# Engineering a minibinder against bacterial glucokinase

The target is bacterial glucokinase.

Target sequence: MSEYALVGDIGGTNARLALVKPGHVELEHIRTLPCAEFDNLDAACNAYLADAGLSGVTRACLAFACPVQDEQIRMTNNHWAFSRSAMQHTLGLDQFRLLNDFTAMALGMLHVQPHELVAIGGGESLAGSTRLVIGPGTGLGVSALVPAGDEWVPLSTEGGHVSFAPTDELEIAIWRSLRDQFGRVSVERILCGQGLVNLYQAIAHYRSLPARLTRPAEVTAAGLAGDPLAEEALARFCRILGEQAGDAVLTVGARGGVYLCGGILPRMQEFLLSSAFREGFEAKGRFNGYMTKVPVWLCTAEYPGLLGAAAGLDNSRVQG

Starting binder sequence: MTPKERAKWAARQAKYRVRKKHREATLDYASSSPNYSDEDRQAYIELQQAVNRYFARILDAIDR

Here is the predicted structure of the unmutated complex.
């Protein structure tokens, strides 16, 4: 029987796998496997364990970029599909926990190193309080961490799909442009990769200027290089992220703080730090004083989803 | 925050306000120029972008 457990963060393109000793979150033997090279999860896990020279691994906690509540697991963006009980048997596992990828992301925030968190203002974290986790990427992930004794309960939410609430003339114009295009304007229409393009194009339309850029990476790069229209889109993205994060703090009582995560924000870290994020976050009228005390951190950790899978291995508040 | 961290935060916010003011002036001018084609508007924007990159390099050299 091995002293190690298998943990993973399984996306559409890549499966990231690592080993941990149960009760710890130190990731060992981190490998990235292309999902396309393997017929299914078991082939990838077996290849990984052979590469690590391990046998007798009986415990695993894996995060997936797909729904995990049913017996049949189907990856949204690749060819892997399996029955969870059949896969557990095939892998010889006594324990096989499956998490949604953003649930793992949220749990991972509790275990990142201090140097992997960049402070974005605020005061001290209020001990024993709820924390918000919010991350723009391909979509907008929103979760919370509720303390329960010496453990944390991750709240699974669809908070990226709540309505966008415009706060000034520019945001009203953005809202109208997006409403005309999409009907209902959720915050995810703005606060994600494609959302940044939507925002850039809406601002261009408002200003009657040409919108040349069509891809998220183009808008980010142009804005960081000083293209005024793309820069306005990045600036407003940061402010609206602040506005939405602040509303979420008020909704769930996240006086413990806010983790910003996902793949977009680290690429524009200094821009975010020099933005109106806090202004949008704190602009809550009579609750301004409440918001100024709430810390916000940008997570720059390389493998926060793997850390979350490791934390999920032993968390009794996470159903496996 | 420490006094040093508060000063750094204030400097970041001042820098943000300066960049915002210039960006908005550039976009306001380009959008309000009645005789310009879309190509002319884009050329003006690109010129202002280049000017701003040059000034950013100058300010970094001074701050060292």
């Amino acid at each position: 029987m091995s002293e190690y457990a298998l943990v993973g963060d399984i996306g559409g393109t890549n499966a990231r796998l690592a080993l941990v000793k149960p009760g710890h979150v130190e990731l060992e033997h981190i490998r990235t496997l292309p999902c396309a090279e393997f017929d299914n999860l078991d082939a990838a896990c077996n290849a990984y364990l052979a590469d690590a020279g391990l046998s007798g691994v009986t415990r695993a906690c894996l995060a997936f970029a797909c729904p995990v509540q049913d017996e049949q697991i189907r990856m949204t963006n690749n060819h892997w599909a399996f029955s969870r009980s059949a896969m557990q048997h095939t892998l010889g596992l006594d324990q096989f926990r499956l998490l949604n990828d953003f649930t793992a992301m949220a749990l991972g925030m509790l275990h990142v190193q201090p140097h992997e968190l960049v402070a974005i203002g605020g005061g001290e974290s209020l001990a024993g309080s709820t924390r918000l986790v919010i991350g723009p990427g391909t979509g907008l992930g929103v979760s919370a961490l509720v303390p329960a004794g010496d453990e944390w309960v991750p709240l699974s939410t669809e908070g990226g799909h709540v309505s966008f609430a415009p706060t000034d003339e520019l945001e009203i114009a953005i809202w109208r442009s997006l409403r005309d295009q999409f009907g209902r304007v959720s915050v995810e229409r703005i606060l994600c990769g494609q959302g940044l393009v939507n925002l850039y194009q809406a601002i261009a339309h408002y200003r009657s200027l040409p919108a040349r850029l069509t891809r998220p990476a183009e808008v980010t790069a142009a804005g960081l290089a000083g293209d005024p229209l793309a820069e306005e889109a990045l600036a407003r993205f940061c402010r609206i992220l602040g506005e939405q994060a602040g509303d979420a703090v008020l909704t769930v009582g996240a006086r413990g703080g806010v983790y910003l995560c996902g793949g977009i924000l680290p690429r524009m870290q200094e821009f975010l730090l020099s933005s109106a994020f806090r202004e949008g976050f704190e602009a809550k009228g009579r609750f301004n004083g409440y918001m100024t005390k709430v810390p916000v951190w940008l997570c720059t950790a390389e493998y926060p989803g793997l850390l979350g899978a490791a934390a999920g291995l032993d968390n009794s508040r996470v159903q496996g | 925050m420490t006094p040093k961290e508060r000063a750094k935060w204030a400097a970041r916010q001042a820098k943000y306000r300066v960049r915002k003011k210039h960006r908005e002036a550039t976009l306001d001018y380009a959008s309000s120029s009645p005789n310009y084609s879309d190509e002319d508007r884009q050329a003006y924007i690109e010129l202002q972008q280049a000017v701003n990159r040059y000034f950013a390099r100058i300010l970094d050299a001074i701050d060292r």

All structures here are modelled, so every effect on binding is a prediction rather than a measurement.

## The surface around target Leu209 and Pro228

Round 1 tests R41W+I45T in the binder's helix 2. Arg41 rests against target Leu209, and Ile45 against Leu209 and Pro228. The predicted verdict is a greatly improved binder, which becomes the working design. Trp41 now meets target Pro228, while Thr45 only grazes Ala225, Gly226 and Asp227. Binder Tyr44 also gains contact with target Pro228 and a hydrogen bond to Glu231. The broad indole plausibly suits the nonpolar proline ring, although this round cannot separate the two mutations.

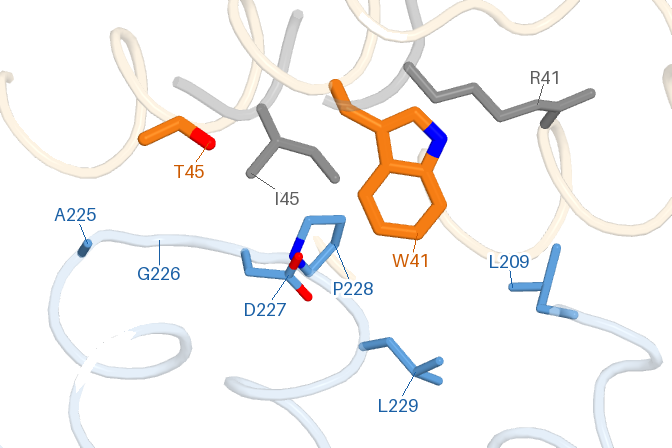
R41W+I45T near target Leu209 and Pro228, with the old binder laid onto the new pose, old side chains gray, new ones orange and target residues blue. In every panel, a dashed line is a polar contact in that particular model; some don't hold up in repeat predictions, and the text doesn't count them.

Round 2 makes Q49V, further along helix 2, where the glutamine brushes target Ala225. Introducing valine leaves predicted affinity essentially unchanged, and Gln49 stays. Valine makes the same faint contact, suggesting that neither side chain contributes much.

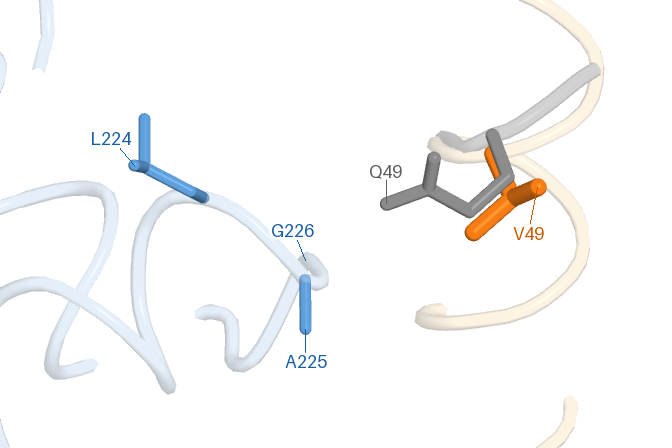
Q49V beside target Leu224, Ala225 and Gly226.

Round 3 tests D28P+N52H. Asp28 in helix 1 forms a salt bridge with target Arg207, whereas Asn52 in helix 2 has no consistent partner. Predicted binding worsens sharply, and the pair is dropped. The variant cannot be placed reliably on the target. Proline removes the charge and lacks the backbone amide hydrogen that a helix uses, making it the likelier cause, though His52 may contribute.

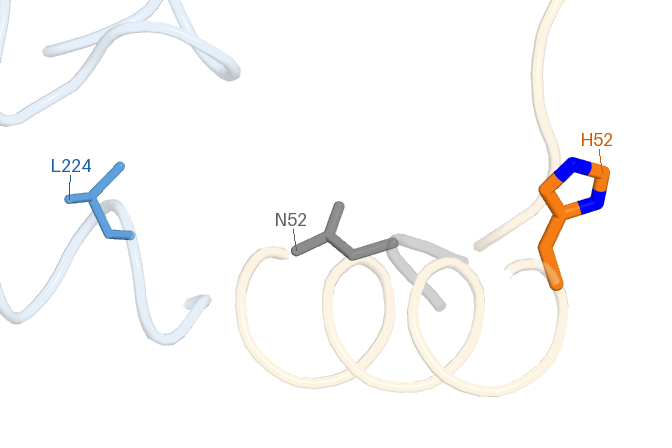
N52H near target Leu224, with the variant laid onto the earlier pose.

Round 4 makes Y44V in helix 2. Tyr44 lies against target Gly226 and Pro228 and hydrogen bonds to Glu231. The computed verdict is a severely impaired binder, so the tyrosine remains. No dependable complex emerges. Valine is probably too short to replace the ring, and its β-branched shape is less favorable in a helix.

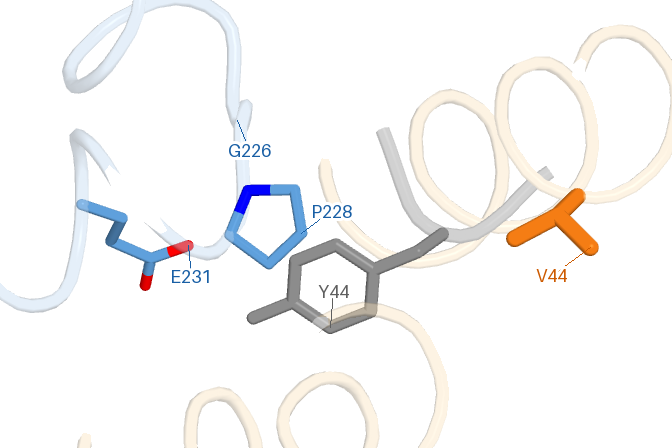
Y44V overlaid on the earlier pose, near target Gly226, Pro228 and Glu231.

## Contacts along both binder helices

Round 5 combines R12P+D38G. Arg12 in helix 1 pairs with target Glu270 and leans on Leu273 and Ser274, while Asp38 in helix 2 pairs with target Arg212. Introducing these mutations greatly decreases predicted affinity, and neither is kept. The binding geometry becomes uncertain. Both replacements remove a charge, but the greater cost may be structural, since proline distorts helices and glycine loosens them.

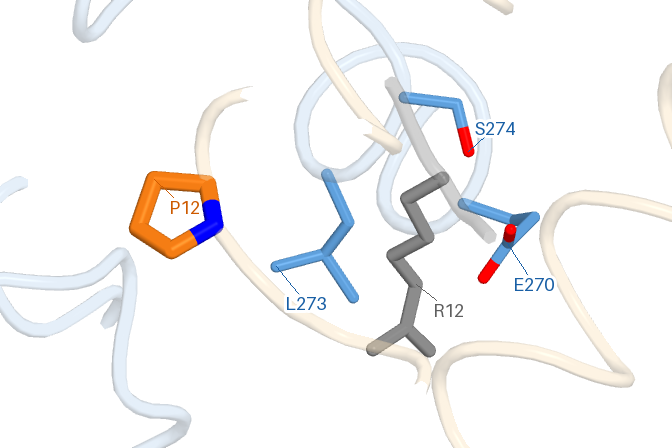
R12P overlaid on the earlier pose, near target Glu270, Leu273 and Ser274.

Round 6 changes three aromatic residues with W9E+Y16W+Y44M. In helix 1, Trp9 touches target Arg278, and Tyr16 covers Ser274, Ser275 and Ala276. Binder Tyr44 meets target Gly226, Pro228 and Glu231. Modelled binding worsens greatly, and the set is discarded. With no trustworthy complex to inspect, lost aromatic surface at positions 9 and 44 and crowding at position 16 all remain possible causes.

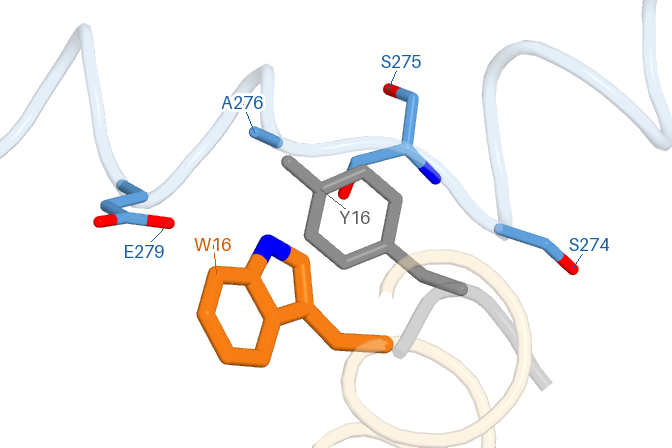
Y16W overlaid on the earlier pose, near target Ser274, Ser275, Ala276 and Glu279.

Round 7 makes W41R, restoring the original residue where tryptophan contacts target Pro228. The predicted verdict is a much poorer binder, so Trp41 stays. The variant finds no well-defined position on the target. Because Thr45 is retained, this comparison isolates the value of the tryptophan, whose rigid ring probably covers the proline better than a flexible, charged arginine can.

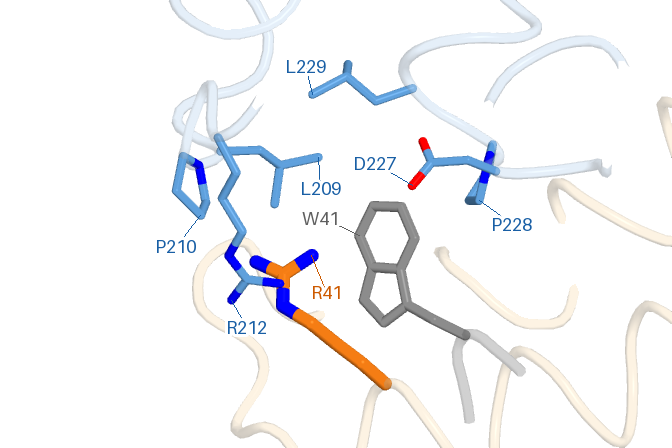
W41R overlaid on the earlier pose, near target Leu209, Arg212 and Pro228.

Round 8 tests Y44F, removing the hydroxyl from the tyrosine that contacts target Gly226 and Pro228 and hydrogen bonds to Glu231. Introducing phenylalanine increases predicted affinity, and this variant becomes the working design. Phe44 only skims target Pro228, while binder Trp41 gains a hydrogen bond to target Asp227. The hydroxyl thus appears dispensable, perhaps because its bond does not repay the cost of shedding water. Read alongside Y44V, the result suggests that the ring is the useful part.

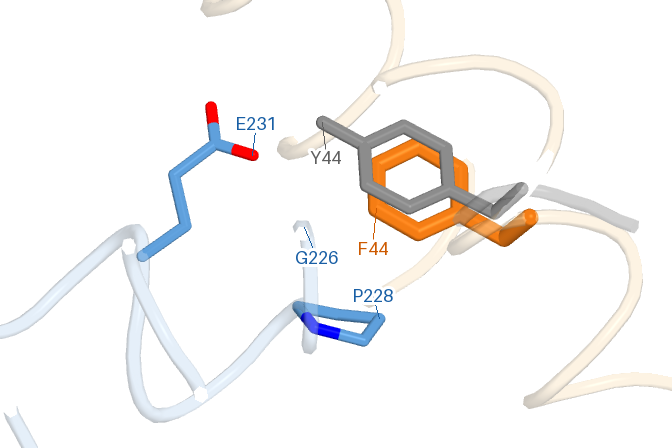
Y44F beside target Gly226, Pro228 and Glu231.

Round 9 tests W9Y+T45R+D60E. Trp9 lies against target Ile120 and Arg278, Thr45 touches target Gly226, and Asp60 has no regular contact. Predicted binding holds, and the working design is unchanged. Tyr9 meets target Gly121 and Arg278, Arg45 reaches Gly226 and Asp227, and Glu60 remains free. Binder Gln13 gains a hydrogen bond to the backbone of target Ser275, but Trp41 loses its contacts with target Asp227 and Leu229. These gains and losses may cancel.

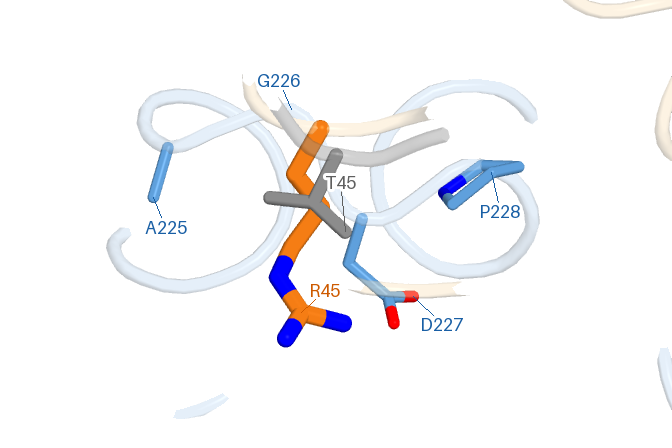
T45R beside target Ala225, Gly226, Asp227 and Pro228.

## The margins of the interface

Round 10 makes Q13R in helix 1, where glutamine lightly touches target Leu273 and Ser275. The computed verdict is a strongly impaired binder, and Gln13 is retained. No convincing bound arrangement results, and the faint original contacts do not explain so large a loss. Arginine may be too bulky here, or may add unwelcome charge to an already basic helix.

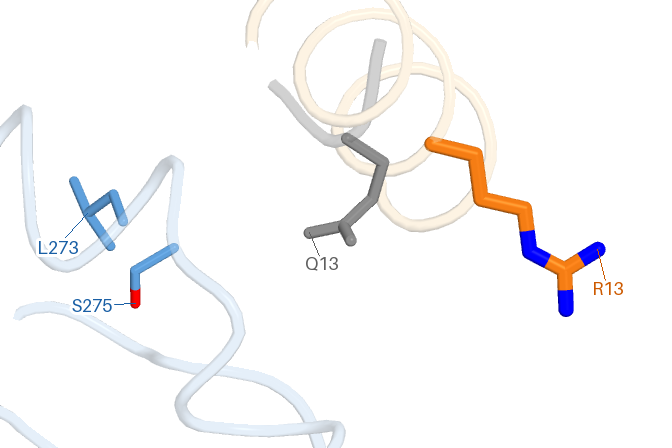
Q13R overlaid on the earlier pose, near target Leu273 and Ser275.

Round 11 tests D38E, lengthening the acidic side chain that pairs with target Arg212. Introducing glutamate leaves expected affinity about the same, and the mutation is not adopted. Glu38 makes no persistent contact in this model, which suggests that the salt bridge adds little, as is common for ion pairs exposed to water.

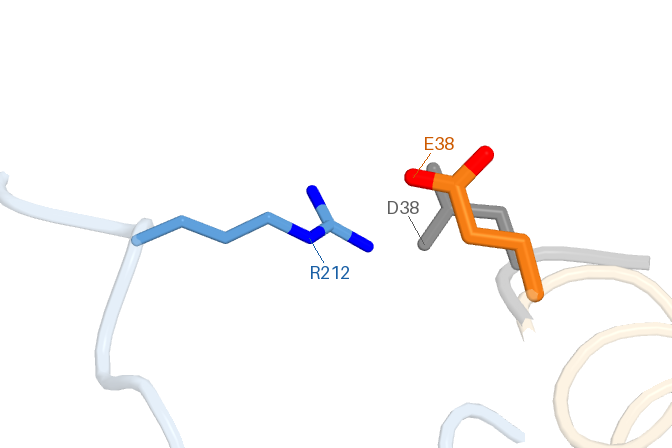
D38E beside target Arg212.

Round 12 makes D60E alone, near the end of helix 2, where aspartate has no stable target contact. Computed binding holds steady, and Asp60 stays. Glutamate likewise finds no partner, consistent with a conservative exchange away from the interface.

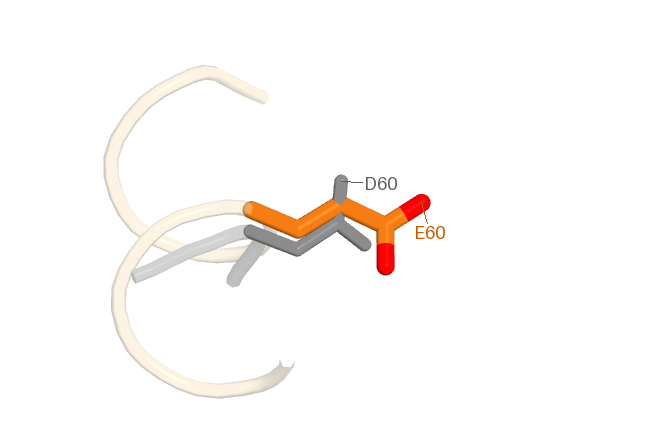
D60E, with no target residue close enough to be drawn.

## Side chains around target Pro228 and the neighboring loops

Round 13 combines L27I+T45R. Leu27 in helix 1 nestles among target Arg207, Pro228, Leu229 and Glu232, and Thr45 touches target Gly226. The predicted verdict is a far weaker binder, and both mutations are dropped. The complex cannot be modelled with confidence. Since Arg45 is tolerated in round 9, albeit with other mutations, suspicion falls on Ile27. Isoleucine branches closer to the backbone than leucine and may fit this site poorly.

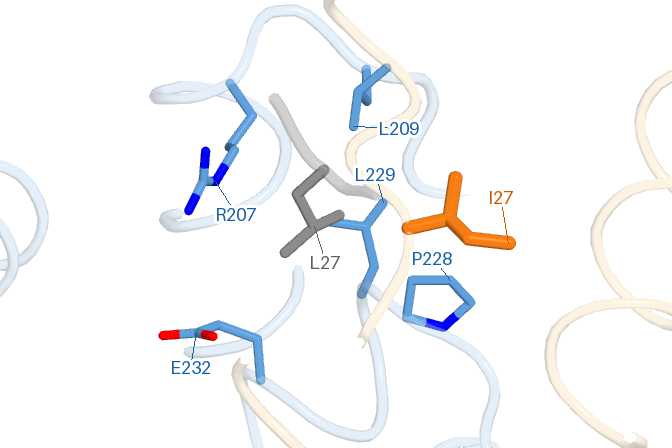
L27I overlaid on the earlier pose, among target Arg207, Pro228, Leu229 and Glu232.

Round 14 tests R12N+R23I+Q48N. Arg12 pairs with target Glu270 and touches Leu273 and Ser274. Arg23 lies along target Pro228, Glu231 and Glu232, forming a salt bridge with Glu231, and Gln48 contacts target Gly226 and Glu231. Introducing the set leaves predicted affinity roughly unchanged, so the working design stands. Asn12 and Ile23 preserve the packing without the salt bridges, while Asn48 adds a hydrogen bond to the backbone of target Gly226. Binder Tyr16 and Arg19 gain hydrogen bonds to target Glu279 and Ser274, respectively, which may help offset the lost ion pairs.

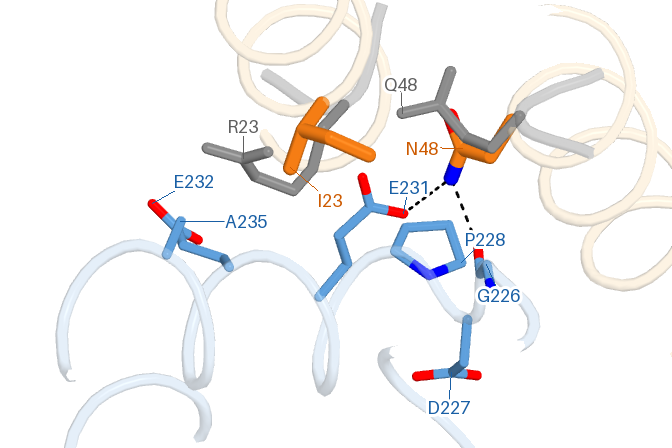
R23I+Q48N beside target Gly226, Pro228, Glu231 and Glu232.

Round 15 makes R12Y+T45I, changing the arginine that contacts target Glu270, Leu273 and Ser274 and the threonine beside target Gly226. Predicted binding worsens drastically, and neither mutation is kept. There is no reliable structure to reveal new contacts. The missing salt bridge seems an insufficient reason, given round 14. Either the tyrosine ring or the larger, nonpolar isoleucine could be a poor fit.

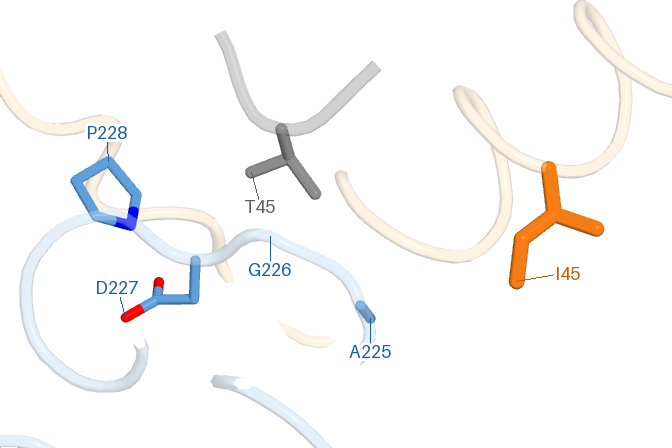
T45I overlaid on the earlier pose, near target Ala225, Gly226, Asp227 and Pro228.

Round 16 tests H22L+S37T+D38E. His22 in helix 1 and Ser37 in the binder's loop lack steady target contacts, while Asp38 pairs with target Arg212. The predicted verdict is an improved binder, which becomes the working design. Glu38 keeps the salt bridge this time, Leu22 and Thr37 find no partners, and binder Trp9 loses touch with target Ile120. These contacts do not explain the gain. D38E alone is neutral in round 11, so leucine's preference for helices or a change in the loop may contribute.

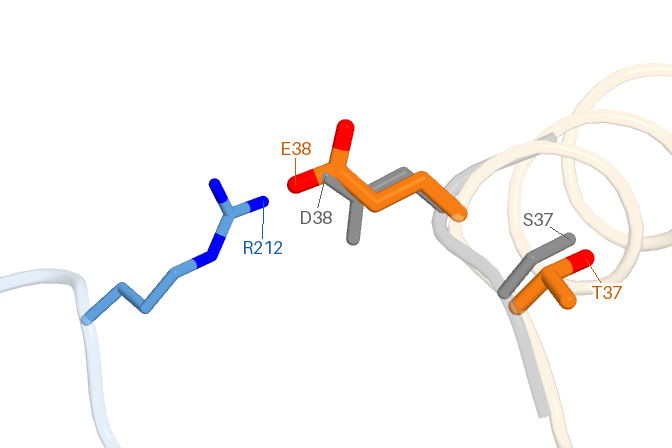
S37T+D38E shown with target Arg212.

Round 17 tests R12M+W41F+T45V. Arg12 contacts target Glu270, Leu273 and Ser274, and Thr45 touches Gly226. Trp41 spans target Leu209, Asp227, Pro228 and Leu229, with a hydrogen bond to Asp227. Introducing these mutations decreases predicted affinity, and they are set aside. Met12 preserves the packing, but it and binder Lys15 now lack salt bridges to target Glu270. Phe41 reaches only target Asp227 and Pro228, without the hydrogen bond, and Val45 makes just glancing contacts. The smaller ring is a plausible cause, though its effect is not isolated.

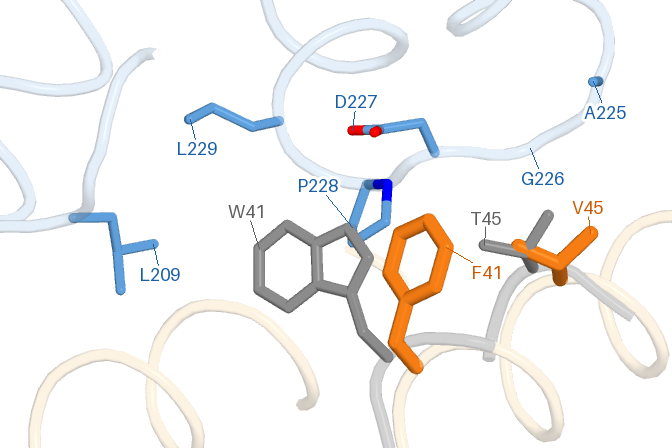
W41F+T45V near target Leu209, Gly226, Asp227, Pro228 and Leu229.

## The interface as a whole

The best design overall comes from round 16. It carries H22L+S37T+D38E+W41's original substitution R41W together with Y44F+I45T, and is predicted to bind far better than the starting binder.

Final binder sequence: MTPKERAKWAARQAKYRVRKKLREATLDYASSSPNYTEEDWQAFTELQQAVNRYFARILDAIDR

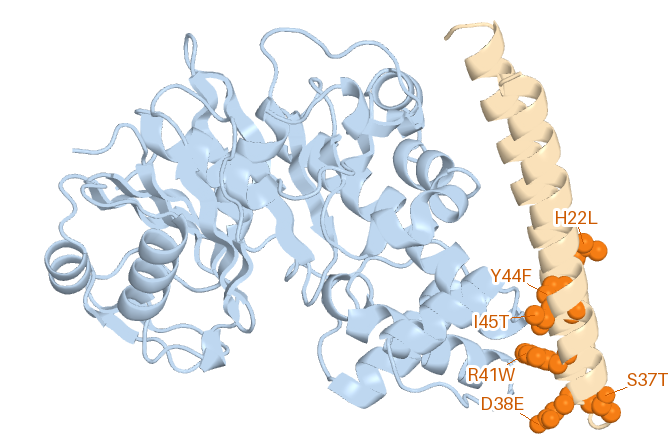
The final complex, with the target pale blue, the binder pale orange and side chains that differ from the start as orange spheres.

The predictions favor a binder that surrounds target Pro228 with well-fitted nonpolar side chains. The clearest preferences are in helix 2: tryptophan at position 41, offering broad contact and a hydrogen bond to target Asp227, and phenylalanine at position 44. Leucine at position 27 and threonine at position 45 complete this patch, although their support comes only from combined mutations.

In helix 1, the favored design places aromatic Trp9 against target Arg278 and Tyr16 against target Ser274 to Ala276, and retains Gln13. Its basic residues face target Glu270, Glu231 and Glu232, while binder Asp28 and Glu38 face target Arg207 and Arg212. Several of these salt bridges appear replaceable when packing survives and hydrogen bonds compensate.

The predictions disfavor arginine at binder positions 13 and 41 and valine at position 44. Less directly, they also argue against isoleucine at position 27, a smaller ring at position 41, and proline or glycine within the helices.